A tyrosine flanked by small, partly nonpolar neighbours marks this site on the target, a DsbA family protein from Streptantibioticus silvisoli. The binder is a helical minibinder of 65 residues.

Target sequence: MNDAPRNDAASPAVLEFWCELQCTDCRASLEDLRALRARYGDALDIRLRHFPLAKHAQAYPAAEAAEEAFTQGAGWPFTEAVLSRAEELASGGQRLLVKIAEEVGLDAEELDTALVDGRHMLTVDADEAEGRAIGVTGTPTYVIDGVRLDGGQNMEGLRERIEEIADRLLGRA

Starting binder sequence: SEEAERLRRRSRALLAALSEVEDEVSRIALESGDDDEVDQAPADYEEYRYAVHAEVREILERLAQ

In silico complex, binder last:
Amino acid sequence: MNDAPRNDAASPAVLEFWCELQCTDCRASLEDLRALRARYGDALDIRLRHFPLAKHAQAYPAAEAAEEAFTQGAGWPFTEAVLSRAEELASGGQRLLVKIAEEVGLDAEELDTALVDGRHMLTVDADEAEGRAIGVTGTPTYVIDGVRLDGGQNMEGLRERIEEIADRLLGRA
Amino acid sequence: SEEAERLRRRSRALLAALSEVEDEVSRIALESGDDDEVDQAPADYEEYRYAVHAEVREILERLAQ
């Protein structure tokens, strides 16, 4: 009996970035994310996971806006632009989110509508629930190869730890 | 249907009202003057947000049937 050939196509290593867009520690992580992209390219798939902290009133609408930006095909450019201005989000609110959408070339009217019609709410809630289920309690939190790396108290050395795991997964150790 | 349109209008009204509260709470919290407390919403806001989200989620699930 012949076995069908297995699909042996290489799969990228997956890094989950559990993030809240008003979080200044998540903003600080942008340098590490850029370095990881430069080092690994397509071999490391960096995925945004939403964990909007209830104490930050603009965090949830910012997560919804990021999901709309991903729907429109510019999720990371939008997310990084919002994070780069995380301190401004408290005063700028949804107007800033729409302005950033315009600046990165998105359909800002559609994004504005997405903030009030609930279209992404179930996705954001599912991320938040999964984050709680795997022990995420704050942001940023990274997950790679089932290893949760908490960024709050140990931001120093976090990228090096991610690189160690990614190198092992990719056979580069 | 007329019921589905009523549910859509209610969910949008709830979310629009929440959006206005989010902006006001953020503005007030920003004036606290502490980096760790910039835009920290009070517990009453958190309860309100959860209640709105619960109702909207129920509406969206009913509309999907």

All structures and binding effects here are computed predictions, not experimental findings. Each design makes one mutation in the binder and is compared with the reference, the best design so far, which is initially the starting binder.

Problem. The binder's Q40, in helix 2, rests against target K55. What does Q to R at position 40 do to binding?

Solution. Nothing notable; predicted binding holds steady and the reference stays. Arginine still lies against K55 but brings like charges together, a pairing this spot appears to tolerate.

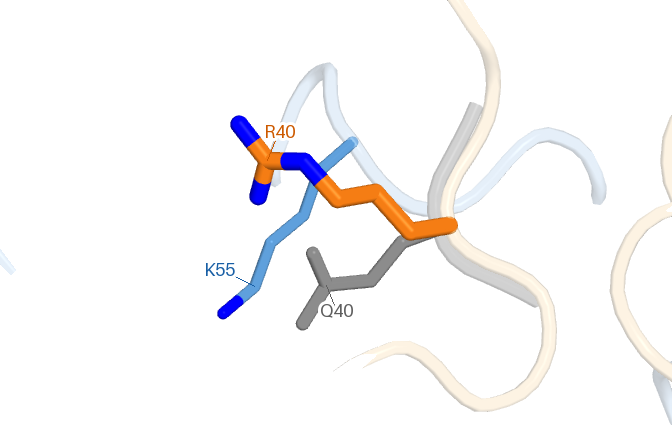
Q to R at position 40 beside target K55, with the old side chain gray, the new one orange and target residues blue. Dashes in these pictures mark polar contacts in a single prediction; some don't hold up in repeat predictions, and the text doesn't count them.

Problem. The binder's V38, in helix 2, has no lasting target contact. True or false: V to I at position 38 would impair recognition.

Solution. False; modelled recognition stays steady, and valine is kept. The slightly larger isoleucine only grazes target K55, probably too lightly to matter.

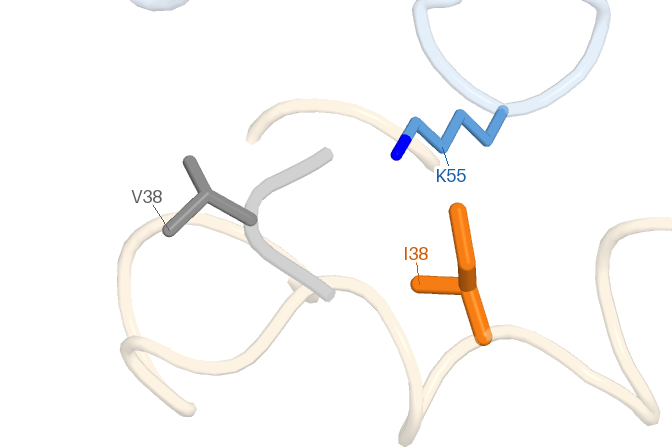
V to I at position 38 near target K55, with the old binder laid onto the new pose.

Problem. The binder's S11, in helix 1, makes no consistent contact. Would S to R at position 11 leave it binding any differently from the reference?

Solution. Yes, it is predicted to bind more strongly, and this design becomes the reference. Arginine lies against target D117, forms a salt bridge with it and hydrogen-bonds to its backbone. Binder R12 also gains a salt bridge to D117, while L15 leaves target V116 and S19 loses its hydrogen bond to target Q94. The long, positive side chain likely helps by reaching an acidic residue that serine cannot.

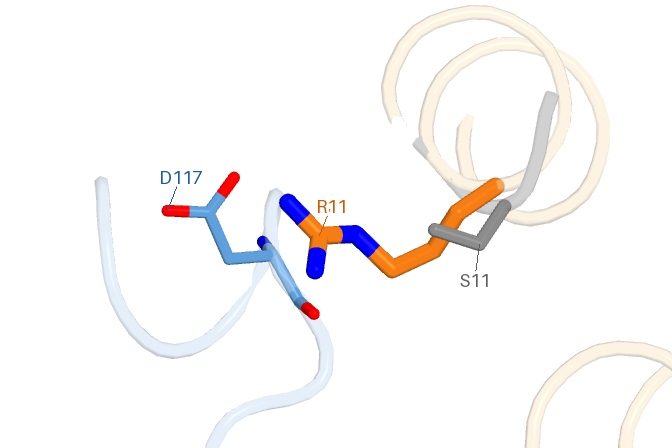
S to R at position 11, with target D117.

Problem. The binder's E46, in helix 2, sits against target A54. Does E to Y at position 46 favour binding or disfavour it?

Solution. The prediction disfavours it, so the reference stands. Tyrosine merely brushes target A54, E128 and R132, and the binder shifts. Binder D36 gains a salt bridge to target K55, but R11 and R12 lose theirs to D117, and L30 leaves target A90. The bulky ring may be hard to accommodate in the original pose.

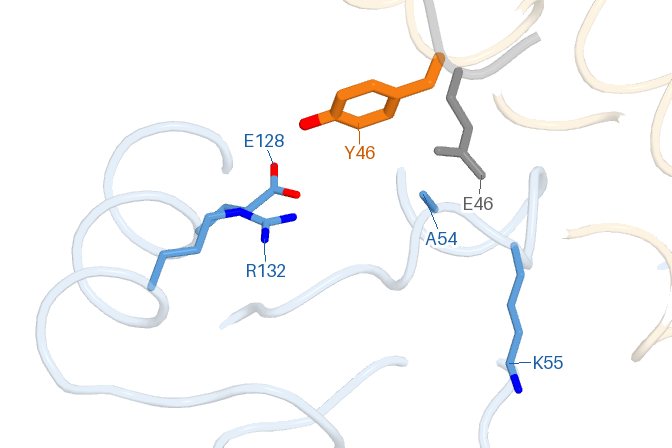
E to Y at position 46, with target A54, K55, E128 and R132.

Problem. The binder's V25, in helix 1, touches target A57. Is there reason to worry that V to T at position 25 might wreck binding?

Solution. No, it seems to leave predicted binding alone, and the reference is unchanged. Threonine, shaped much like valine, keeps the A57 contact. Binder L15 regains target V116, and both salt bridges to D117 disappear without evident cost.

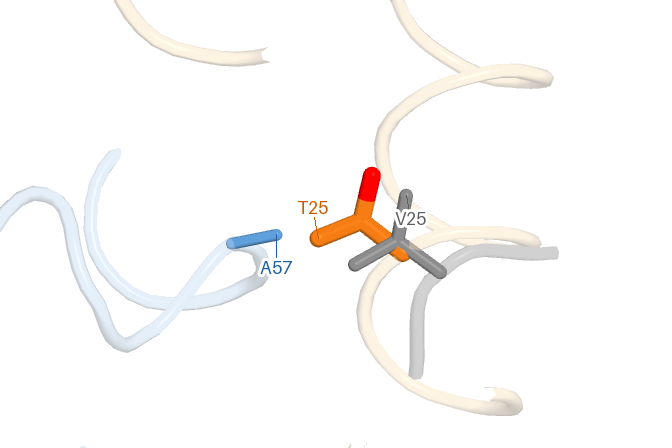
V to T at position 25, with target A57.

Problem. The binder's E46 still contacts target A54. What does E to P at position 46 do to binding?

Solution. It weakens predicted binding and is set aside. Proline keeps the A54 contact, binder L15 and S19 recover their original partners, and the D117 salt bridges go. These contacts explain little, since the threonine design also loses those bridges. More plausibly, proline strains helix 2, as it cannot donate a backbone hydrogen bond.

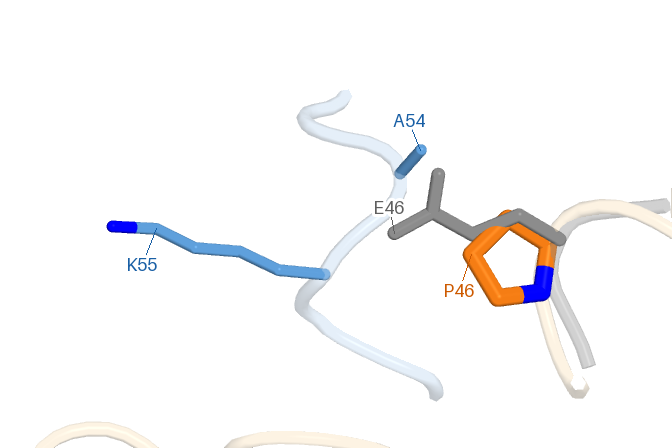
E to P at position 46, with target A54 and K55.

Problem. Consider again the binder glutamate that lies against target A54. True or false: E to K at position 46 would impair recognition.

Solution. False; computed recognition is about level, and glutamate stays. Lysine keeps the A54 contact, although the D117 salt bridges again lapse. Together, the mutations here suggest that a flexible, helix-friendly side chain matters more than the sign of its charge.

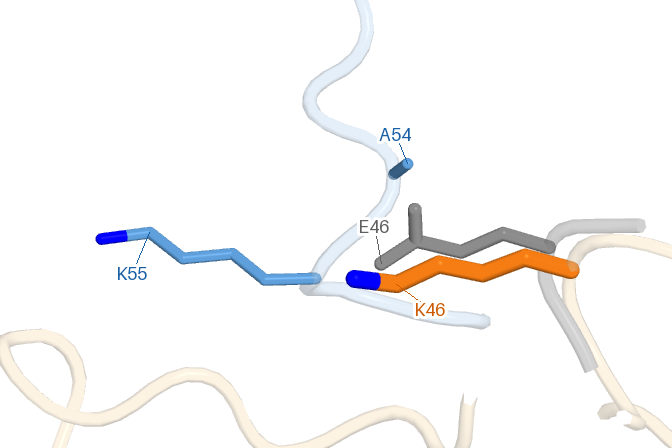
E to K at position 46, with target A54 and K55.

Problem. The binder's H53, in helix 2, nestles against target Y60 and M121. Would H to Y at position 53 make any difference to binding?

Solution. Yes, predicted binding is far weaker, and histidine is retained. The variant cannot be placed reliably on the target, so its contacts are unknown. Tyrosine may simply be too large for the space.

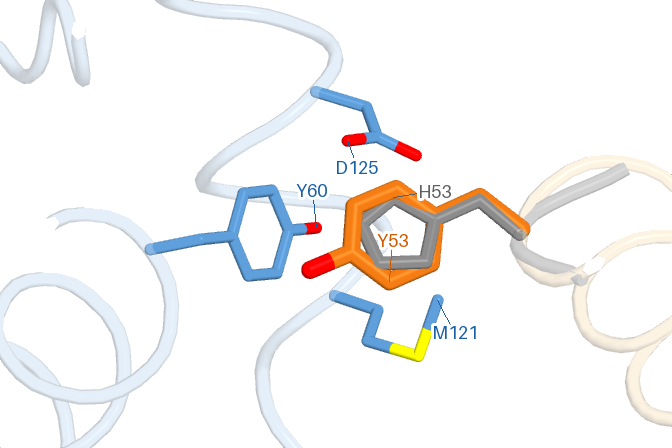
H to Y at position 53, laid onto the earlier design's pose, with target Y60, M121 and D125.

Problem. In the reference, the binder's L60, late in helix 2, leans on target L122. Does L to F at position 60 favour binding or disfavour it?

Solution. The prediction favours it, and this design is the new reference. Phenylalanine spreads across target G118, M121 and L122. Binder R11 draws back somewhat from D117, and both salt bridges there are lost. Broader coverage of a nonpolar patch is the likely source of the gain.

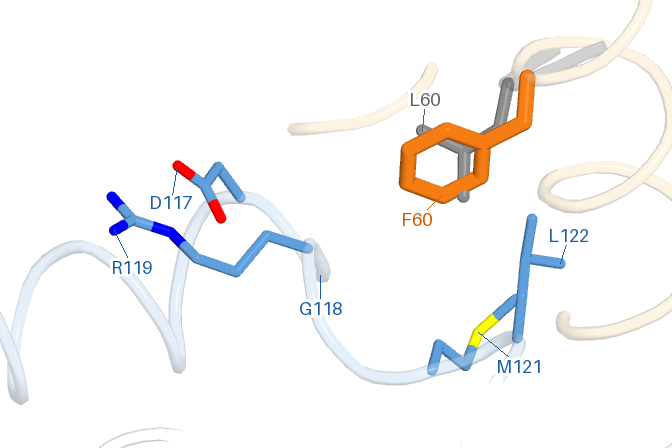
L to F at position 60, with target D117, G118, R119, M121 and L122.

Problem. The binder's H53 now hydrogen-bonds to target D125 as well as touching Y60 and M121. Should we worry that H to E at position 53 might wreck binding?

Solution. Yes, binding is predicted to worsen sharply, and the reference holds. No dependable binding pose emerges. Glutamate would remove the ring and put a negative charge near D125. With tyrosine also faring badly, the site appears to need histidine's combination of compact ring and hydrogen bonding.

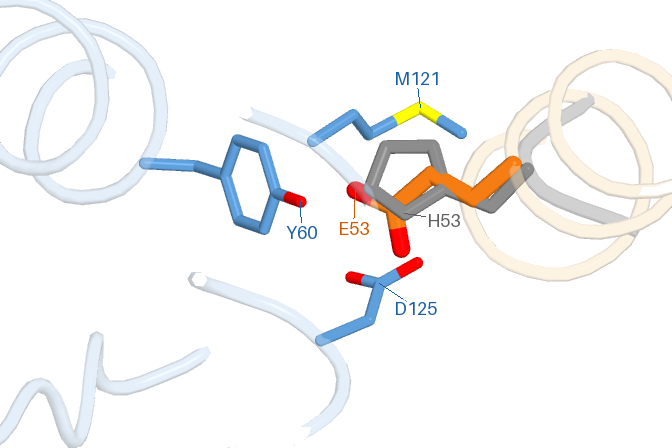
H to E at position 53, laid onto the earlier design's pose, with target Y60, M121 and D125.

Problem. The binder's E22, in helix 1, lies against target A57 and P61 and shares a hydrogen bond with Q58 that involves the backbone. What does E to L at position 22 do to binding?

Solution. It greatly weakens predicted binding and is not kept. The binder's placement becomes too uncertain to describe contacts. Leucine is branched and has no polar tip, so it may fit poorly where glutamate offers both a slender stem and hydrogen-bonding capacity.

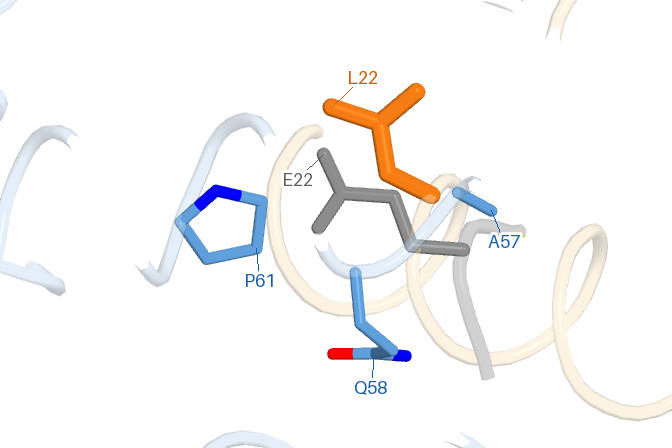
E to L at position 22, laid onto the earlier design's pose, with target A57, Q58 and P61.

Problem. The binder's V38 now just skims target K55. True or false: V to G at position 38 would impair recognition.

Solution. False; predicted recognition hardly moves, and the reference remains. Glycine has no regular target contact, and binder R12 slips off target V116. Since both adding bulk and removing the side chain change little, this position probably contributes little.

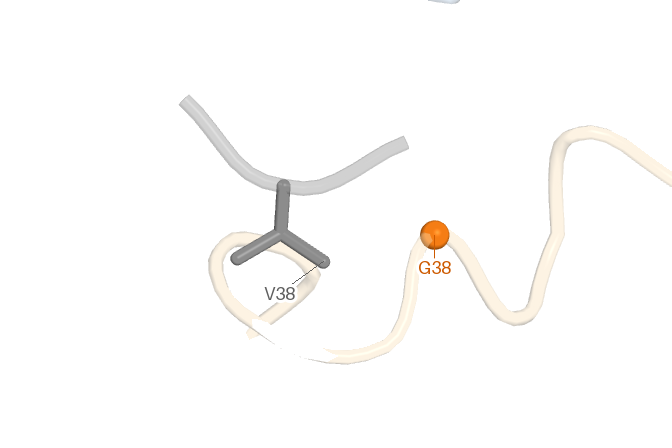
V to G at position 38, with the old binder laid onto the new pose and no target residue close enough to draw.

Problem. The binder's P42, in helix 2, has no persistent contact with the target. Would P to A at position 42 leave it binding any differently?

Solution. Yes, it is predicted to bind much more strongly, and this design takes over as the reference. Alanine only grazes target A54 and K55. Binder R12 regains its D117 salt bridge, E46 approaches the like-charged target E128, and F60 leaves target G118. These small changes hardly explain so large a gain; removing proline may instead let helix 2 form more regularly.

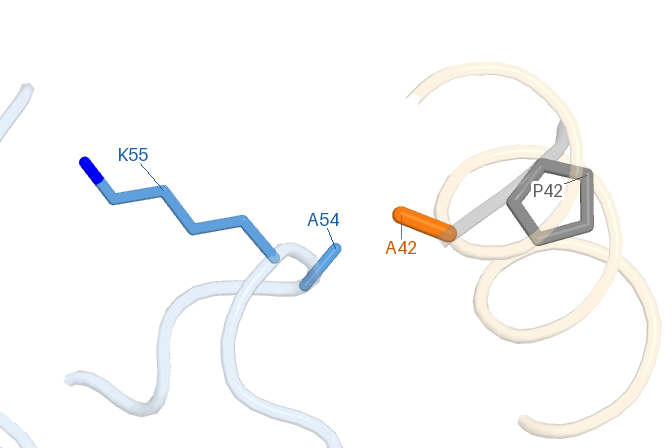
P to A at position 42, with target A54 and K55.

Problem. The binder's new A42 lightly touches target A54 and K55. Does A to V at position 42 favour binding or disfavour it?

Solution. Neither, by this prediction, so alanine stays. Valine sits more fully against both residues, and binder Y45 also reaches A54. That this extra contact brings no clear gain supports the idea that losing proline is what counts.

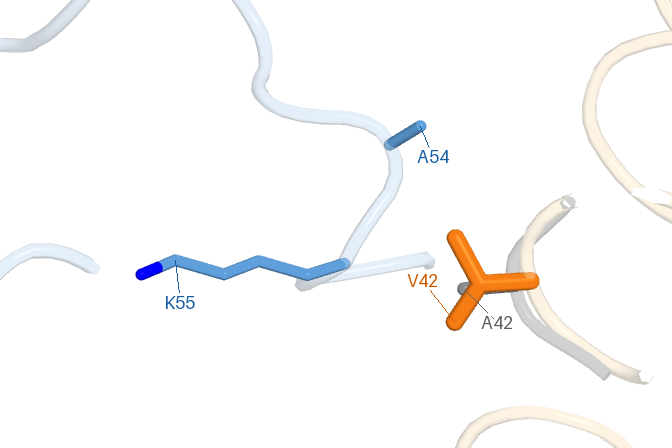
A to V at position 42, with target A54 and K55.

Problem. The binder's V25 remains against target A57. Is it a concern that V to A at position 25 might wreck binding?

Solution. No, modelled binding seems undisturbed, and valine remains. Alanine scarcely reaches A57. Binder E22 also loses its A57 contact and R12 its salt bridge, while F60 regains target G118. As with threonine, the result suggests that close nonpolar contact is dispensable here.

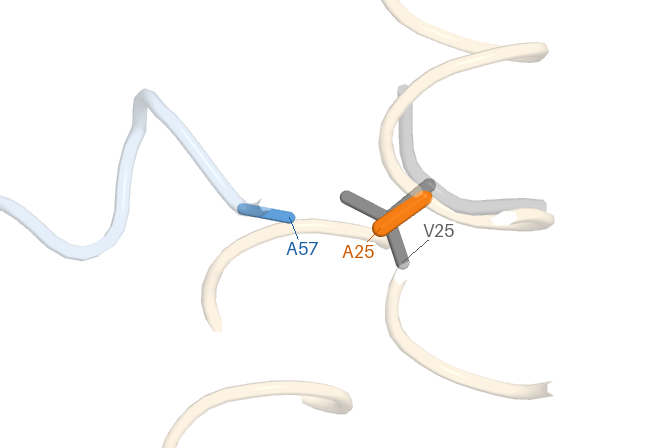
V to A at position 25, with target A57.

Problem. The binder's R49, in helix 2, lies along target Y60 and forms salt bridges with D125 and E128. What does R to Y at position 49 do to binding?

Solution. It weakens predicted binding severely, so arginine is kept. Tyrosine still touches Y60 but forms neither salt bridge. Binder R12 loses its bridge too, and E46 moves away from E128. New contacts from binder L15, S19 and F60 to target M121, Q94 and G118, respectively, do not compensate. The acidic pair probably needs a positive partner.

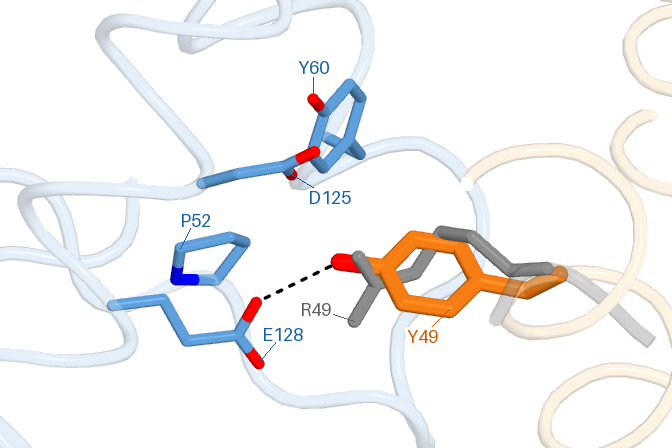
R to Y at position 49, with target P52, Y60, D125 and E128.

The best design overall carries S to R at position 11, L to F at position 60 and P to A at position 42. It is predicted to bind far better than the starting binder, with a confidently modelled interface.

Final binder sequence: SEEAERLRRRRRALLAALSEVEDEVSRIALESGDDDEVDQAAADYEEYRYAVHAEVREIFERLAQ

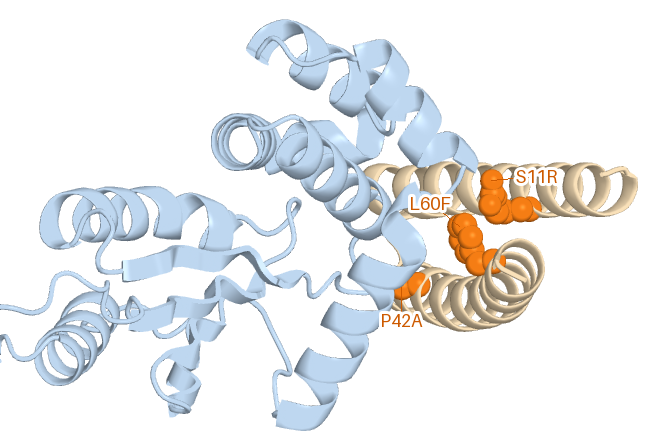
The final complex, with the target pale blue, the binder pale orange and side chains that differ from the start as orange spheres.

For this target, the predictions favour a binder that matches the surface around Y60: arginine at binder position 49 for target D125 and E128, histidine at 53 against Y60, M121 and D125, and glutamate at 22 beside A57, Q58 and P61. They also favour phenylalanine at 60 over target M121 and L122, and arginine at 11, which keeps its hydrogen bond to the D117 backbone even as salt bridges come and go. Binder D23 and S26 bond to target Q58, Y50 to R132 and R57 to D125, though these positions are untested.

Binder positions 25, 38 and 40 tolerate the mutations tried, position 42 accepts alanine or valine, and 46 accepts glutamate or lysine. The predictions argue against proline at 42 or 46, tyrosine at 46, 49 or 53, glutamate at 53 and leucine at 22.